Researcher: The target is a DUF3997 domain-containing protein: MFINRKGLKISVLMALMLLLAGCGPSDERLVGPYLLAHIDSQKDMYLCYELPEGNCVGRIQKTVFAVGWDERYIVAKRHPDNDRKIVQYFFLEMEKDSVTGPMTEESFHQHARLLGLPAFSKTIRQLE

The starting antibody Fv, numbered sequentially along each chain, is: VH: EVQLVQSGAEVKKPGASVKVSCKASGYTFTDSYMHWVRQAPGQGLEWIGGIDPEFGITFYRRKFQGRVTMTADTSTSTVYMELSSLRSEDTAVYYCARSSFSLLAFFYWGQGTLVTVSS VL: DVQVTQSPSSLSASVGDRVTITCRSSESLTDGDGTKYLSWYLHKPGKAPQLLIYEADNRASGVPDRFSGSGSGTDFTLTISSLQPEDFATYYCQQTYSSPLTFGQGTKVEIK

Modeller: Every structure and binding outcome here is a computational prediction, not a measurement.

Researcher: Do VH aspartate 52 to threonine, VH phenylalanine 55 to aspartate and VL tyrosine 97 to valine together weaken binding?

Modeller: Yes, predicted binding is weaker, so the starting sequence remains the working design. Originally, VH Asp52 hydrogen-bonds to target His111, VH Phe55 rests on target Thr100, Gly101 and Met103, and the VL Tyr97 backbone bonds to target Arg113. The variant cannot be placed reliably, so its contacts offer no explanation.

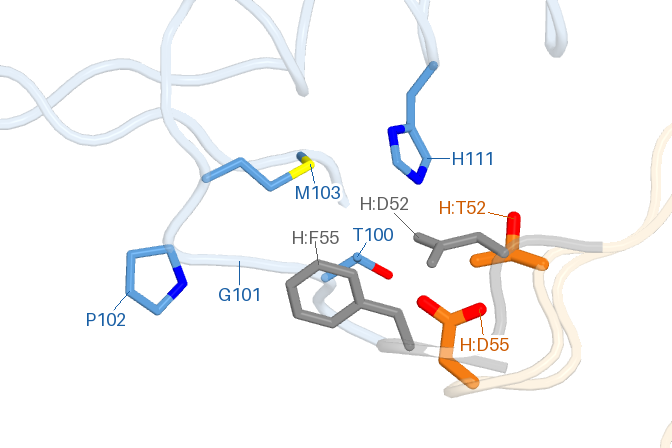
VH phenylalanine 55 to aspartate and aspartate 52 to threonine, with old side chains gray, new ones orange, and target residues, including Met103 and His111, blue. These views use one predicted model apiece and draw its polar contacts as dashes; the text follows the consensus of the predictions, so the two can differ.

Researcher: What happens to affinity with VL serine 99 to glycine?

Modeller: Predicted affinity rises, and the substitution is kept. Serine touches target Leu114, whereas glycine makes a backbone-to-backbone hydrogen bond with target Arg113, perhaps helped by its flexibility. Contacts also shift elsewhere: VH Phe101 reaches target Glu106, while VH Tyr33 loses its bonds to target His111.

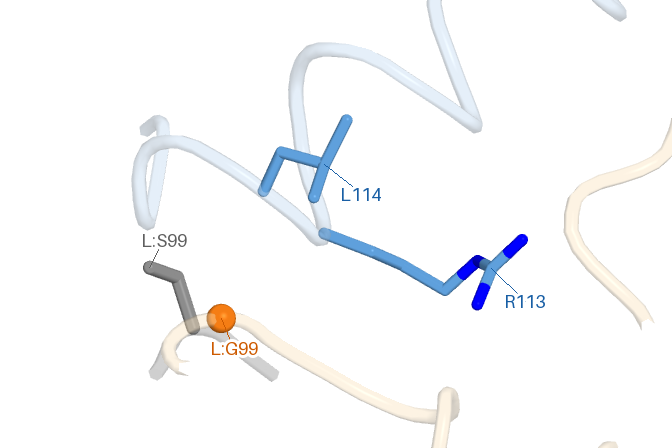
VL serine 99 to glycine, beside target Arg113 and Leu114.

Researcher: What verdict would you give VH phenylalanine 55 to glutamine?

Modeller: Very unfavourable; computed binding drops sharply, so phenylalanine stays. Its ring lies against target Thr100, Met103 and His111, and glutamine trades that for a hydrogen bond to target Ser107. One polar link probably cannot replace broad nonpolar packing.

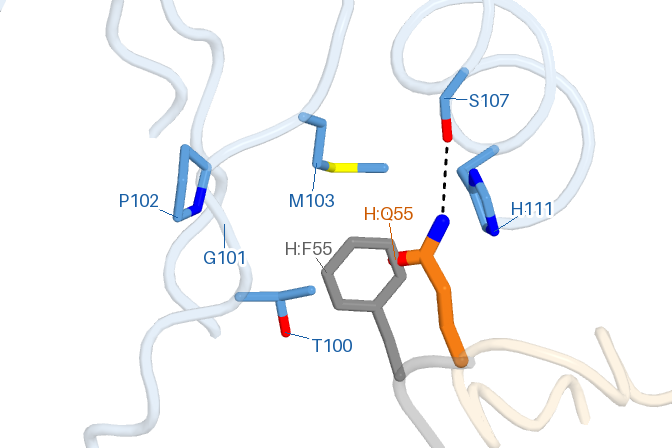
VH phenylalanine 55 to glutamine, with target Thr100, Met103, Ser107 and His111.

Researcher: Suppose VH tyrosine 33 to phenylalanine were present. Would the binder be poorer?

Modeller: No, it is predicted to be better, and this carries forward. Removing the hydroxyl costs a hydrogen bond to target Gln110, but the ring now meets target His111 as well as Gln110 and Leu114. VH Trp47 also reaches target Leu114, suggesting a snugger fit against this helix.

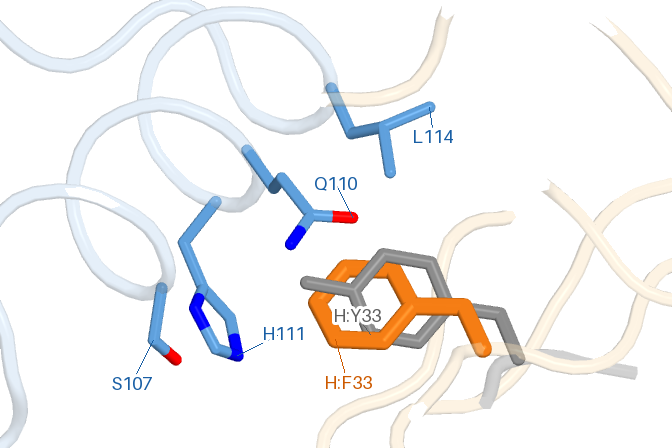
VH tyrosine 33 to phenylalanine, with target Gln110, His111 and Leu114.

Researcher: How does VH phenylalanine 33 to glutamine fare against the working design?

Modeller: About equally in the predictions, so phenylalanine remains. Glutamine gives up the ring's packing and hydrogen-bonds to target Gln110. That may compensate, so an aromatic ring does not appear essential here.

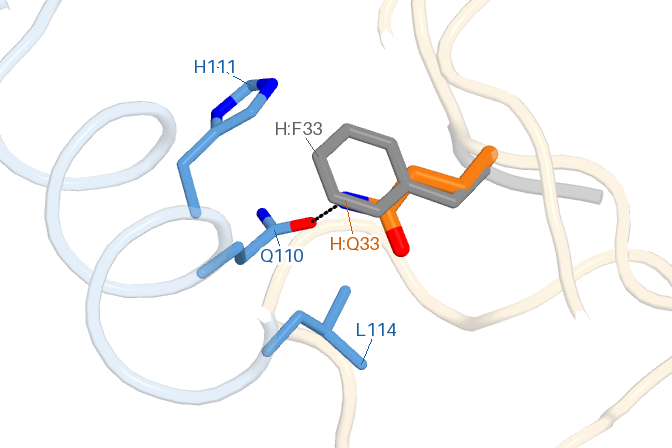
VH phenylalanine 33 to glutamine, with target Gln110, His111 and Leu114.

Researcher: Does VH serine 102 to tryptophan make a weaker binder?

Modeller: Yes, weaker as modelled, and it is dropped. Serine's backbone bonds to target Arg113; tryptophan's bonds to target Gln110, and the residue leans on target Glu106. VH Leu104 gains contacts, but VH Leu103 leaves target Arg113 and Leu114, and VL Thr96 loses its bond to that arginine. The bulky ring may be awkward for this loop.

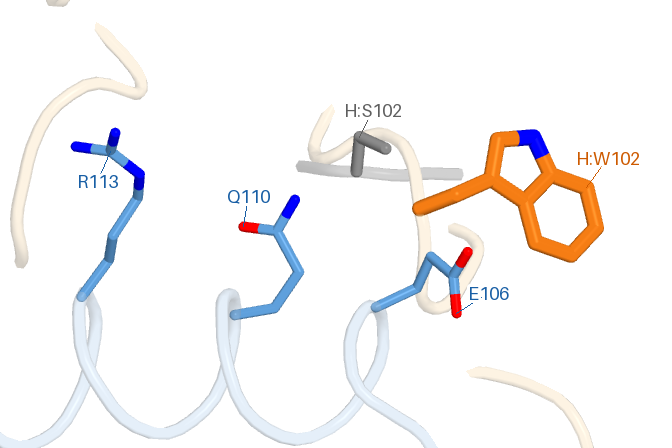
VH serine 102 to tryptophan, with target Glu106, Gln110 and Arg113.

Researcher: What happens to affinity with VH serine 102 to threonine, VH leucine 103 to threonine and VL tyrosine 37 to leucine?

Modeller: It is expected to rise, and all three enter the working design. VH Thr102 hydrogen-bonds to target Glu106, and its backbone bond moves from target Arg113 to Gln110. VH Thr103 only grazes target Gln110, relinquishing leucine's packing on target Arg113 and Leu114, while VH Leu104 now covers all three. VL Leu37 touches target Arg113, as tyrosine did. A small hydroxyl-bearing residue plausibly suits the glutamate, but this trial isolates no single substitution.

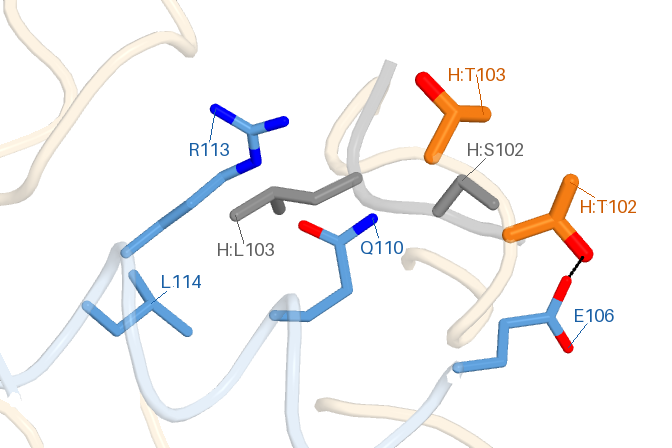
VH serine 102 and leucine 103 each to threonine, with target Glu106, Gln110, Arg113 and Leu114.

Researcher: What is the verdict on VL glycine 99 to glutamine?

Modeller: Unfavourable; predicted binding goes down, and glycine stays. The backbone bond with target Arg113 gives way to a bond with target Leu114's backbone. VH Phe59 and VH Leu104 both lose some packing, so the longer side chain may unsettle them.

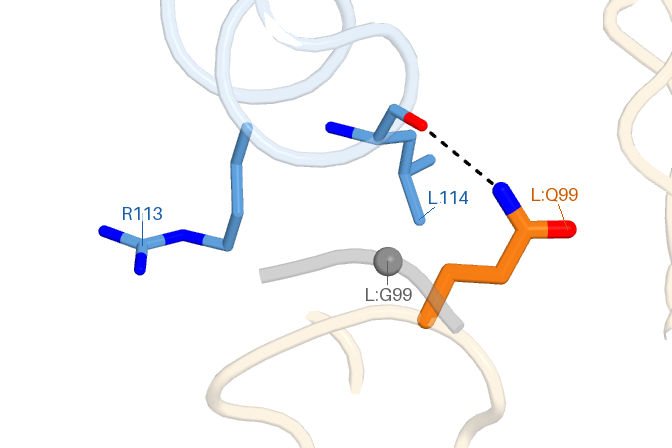
VL glycine 99 to glutamine, beside target Arg113 and Leu114.

Researcher: With VH isoleucine 57 to leucine, would the binder be poorer?

Modeller: Yes, poorer by prediction, so isoleucine is retained. It contacts both Phe91 and Thr100 on the target's strands, while leucine reaches only Phe91. VH Asp52 and VH Phe59 also stop packing against target His111. The isomers are similarly hydrophobic, so branching probably matters.

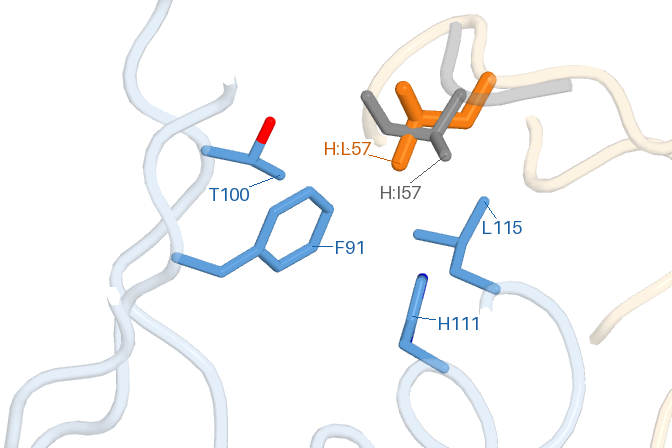
VH isoleucine 57 to leucine, with target Phe91, Thr100 and His111.

Researcher: How does VH phenylalanine 33 to tyrosine fare now?

Modeller: Worse in the model, so phenylalanine stays. Tyrosine keeps the same packing partners and adds hydrogen bonds to target His111, so the contacts don't explain the loss. Possibly those bonds fail to repay the cost of stripping water from the hydroxyl.

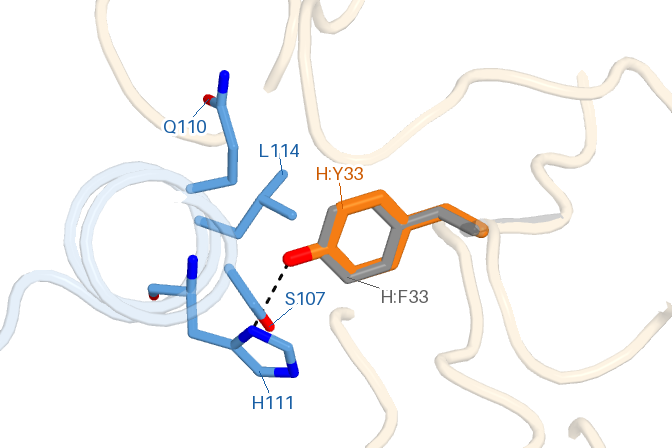
VH phenylalanine 33 to tyrosine, with target Gln110, His111 and Leu114.

Researcher: Does VL aspartate 31 to isoleucine weaken binding?

Modeller: No, computed binding is essentially unchanged, and aspartate remains. Its salt bridge to target Arg113 is replaced by packing, while VH Leu104 loses touch with that residue. Arginine has a hydrocarbon stem as well as a charged tip, which may let either partner serve.

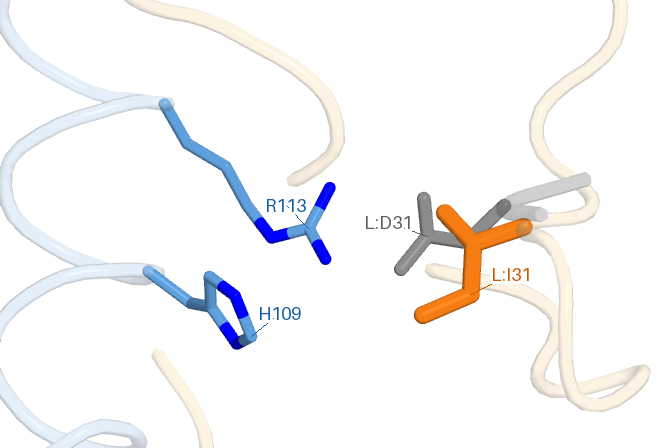
VL aspartate 31 to isoleucine, with target His109 and Arg113.

Researcher: What happens to affinity with VL glycine 99 to serine?

Modeller: Predicted affinity holds about steady, and glycine is kept. Serine exchanges the backbone bond with target Arg113 for contact with target Leu114. Glycine's earlier advantage therefore seems to depend on the surrounding residues, which have since changed.

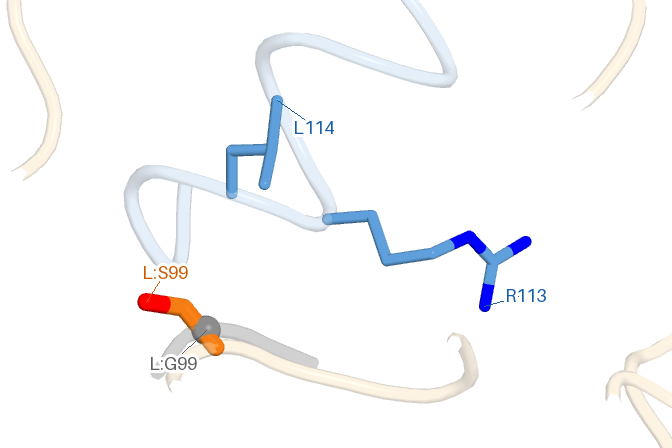
VL glycine 99 to serine, beside target Arg113 and Leu114.

Researcher: What verdict does VH leucine 104 to isoleucine get?

Modeller: Unfavourable; modelled binding falls, so leucine stays. Isoleucine still meets target Gln110 and Leu114 but misses Arg113. Branching nearer the backbone may keep it from spanning all three.

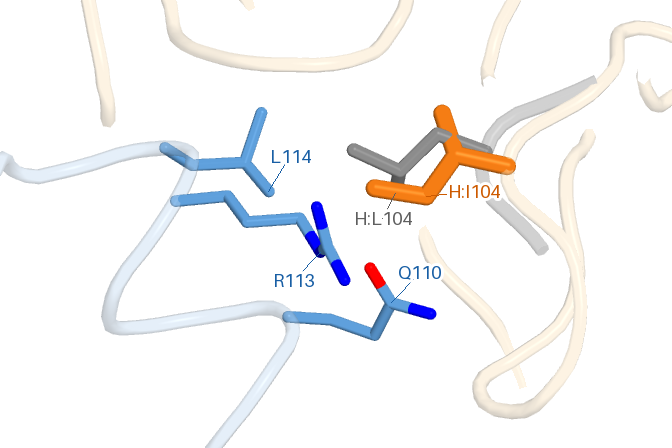
VH leucine 104 to isoleucine, with target Gln110, Arg113 and Leu114.

Researcher: Suppose VH carried isoleucine 57 to asparagine, threonine 58 to leucine and phenylalanine 59 to tyrosine. Would the binder be poorer?

Modeller: Yes, far poorer in the predictions, and none is kept. VH Asn57 hydrogen-bonds to target Thr100 instead of packing against it and target Phe91. VH Leu58 loses threonine's faint contact with target Leu115. VH Tyr59 retains target Leu114 and Leu115 but swaps packing on target His111 for a hydrogen bond. Lost nonpolar contact is a likely cause, though the three effects cannot be separated.

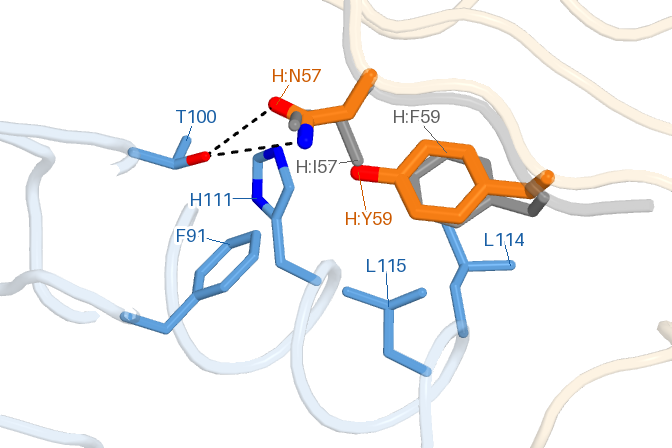
VH phenylalanine 59 to tyrosine and isoleucine 57 to asparagine, with target Phe91, Thr100, His111 and Leu115.

Researcher: How do VH phenylalanine 33 to serine, VH threonine 58 to valine and VL leucine 37 to tryptophan fare together?

Modeller: They are predicted to fare worse, leaving the working design unchanged. VH Ser33 replaces the ring's packing with a hydrogen bond to target Gln110. Like their predecessors, VH Val58 only brushes target Leu115 and VL Trp37 lies against target Arg113. Glutamine at VH 33 makes a similar trade without penalty, so ring loss alone may not explain this.

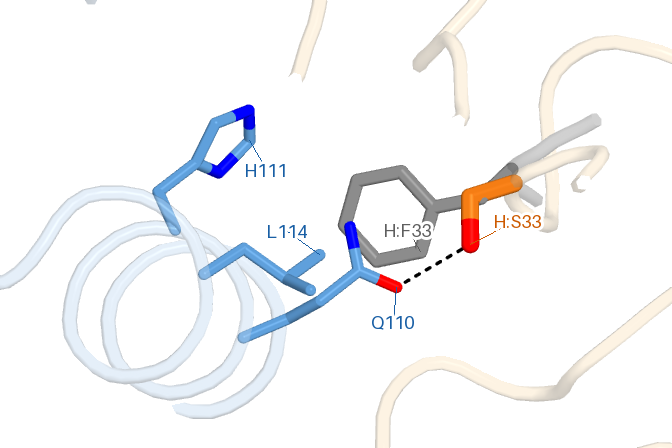
VH phenylalanine 33 to serine, with target Gln110, His111 and Leu114.

Researcher: Which design ranks best overall?

Modeller: The one carrying VH Phe33, Thr102 and Thr103 with VL Leu37 and Gly99. It is predicted to bind far better than the start, with a confidently modelled interface: VH: EVQLVQSGAEVKKPGASVKVSCKASGYTFTDSFMHWVRQAPGQGLEWIGGIDPEFGITFYRRKFQGRVTMTADTSTSTVYMELSSLRSEDTAVYYCARSSFTTLAFFYWGQGTLVTVSS VL: DVQVTQSPSSLSASVGDRVTITCRSSESLTDGDGTKLLSWYLHKPGKAPQLLIYEADNRASGVPDRFSGSGSGTDFTLTISSLQPEDFATYYCQQTYSGPLTFGQGTKVEIK

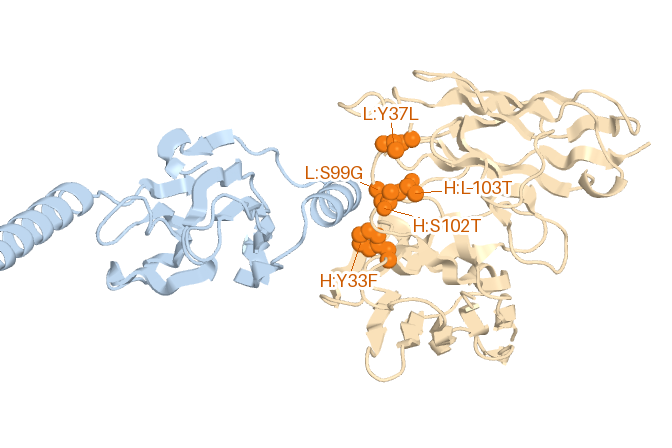
The final complex, with the target pale blue, the binder pale orange and side chains differing from the start as orange spheres.

Researcher: What does this target want from a binder?

Modeller: The predictions favour well-fitted nonpolar packing. VH Phe33, Phe59 and Leu104 cover the target helix around Leu114, while VH Phe55 and Ile57 cover the neighbouring patch of target Phe91, Thr100 and Met103. Hydrogen bonds complete the site: VH Asp52 to target His111, VH Thr102 to target Glu106, and the backbones of VL Tyr97 and Gly99 to target Arg113.

They tolerate glutamine at VH 33, isoleucine at VL 31 and, in the final setting, serine at VL 99. They disfavour tyrosine at VH 33, large side chains at VH 102 or VL 99, interchanging leucine and isoleucine at VH 57 or 104, and above all trading the hydrophobic packing of VH 55 to 59 for polar contacts.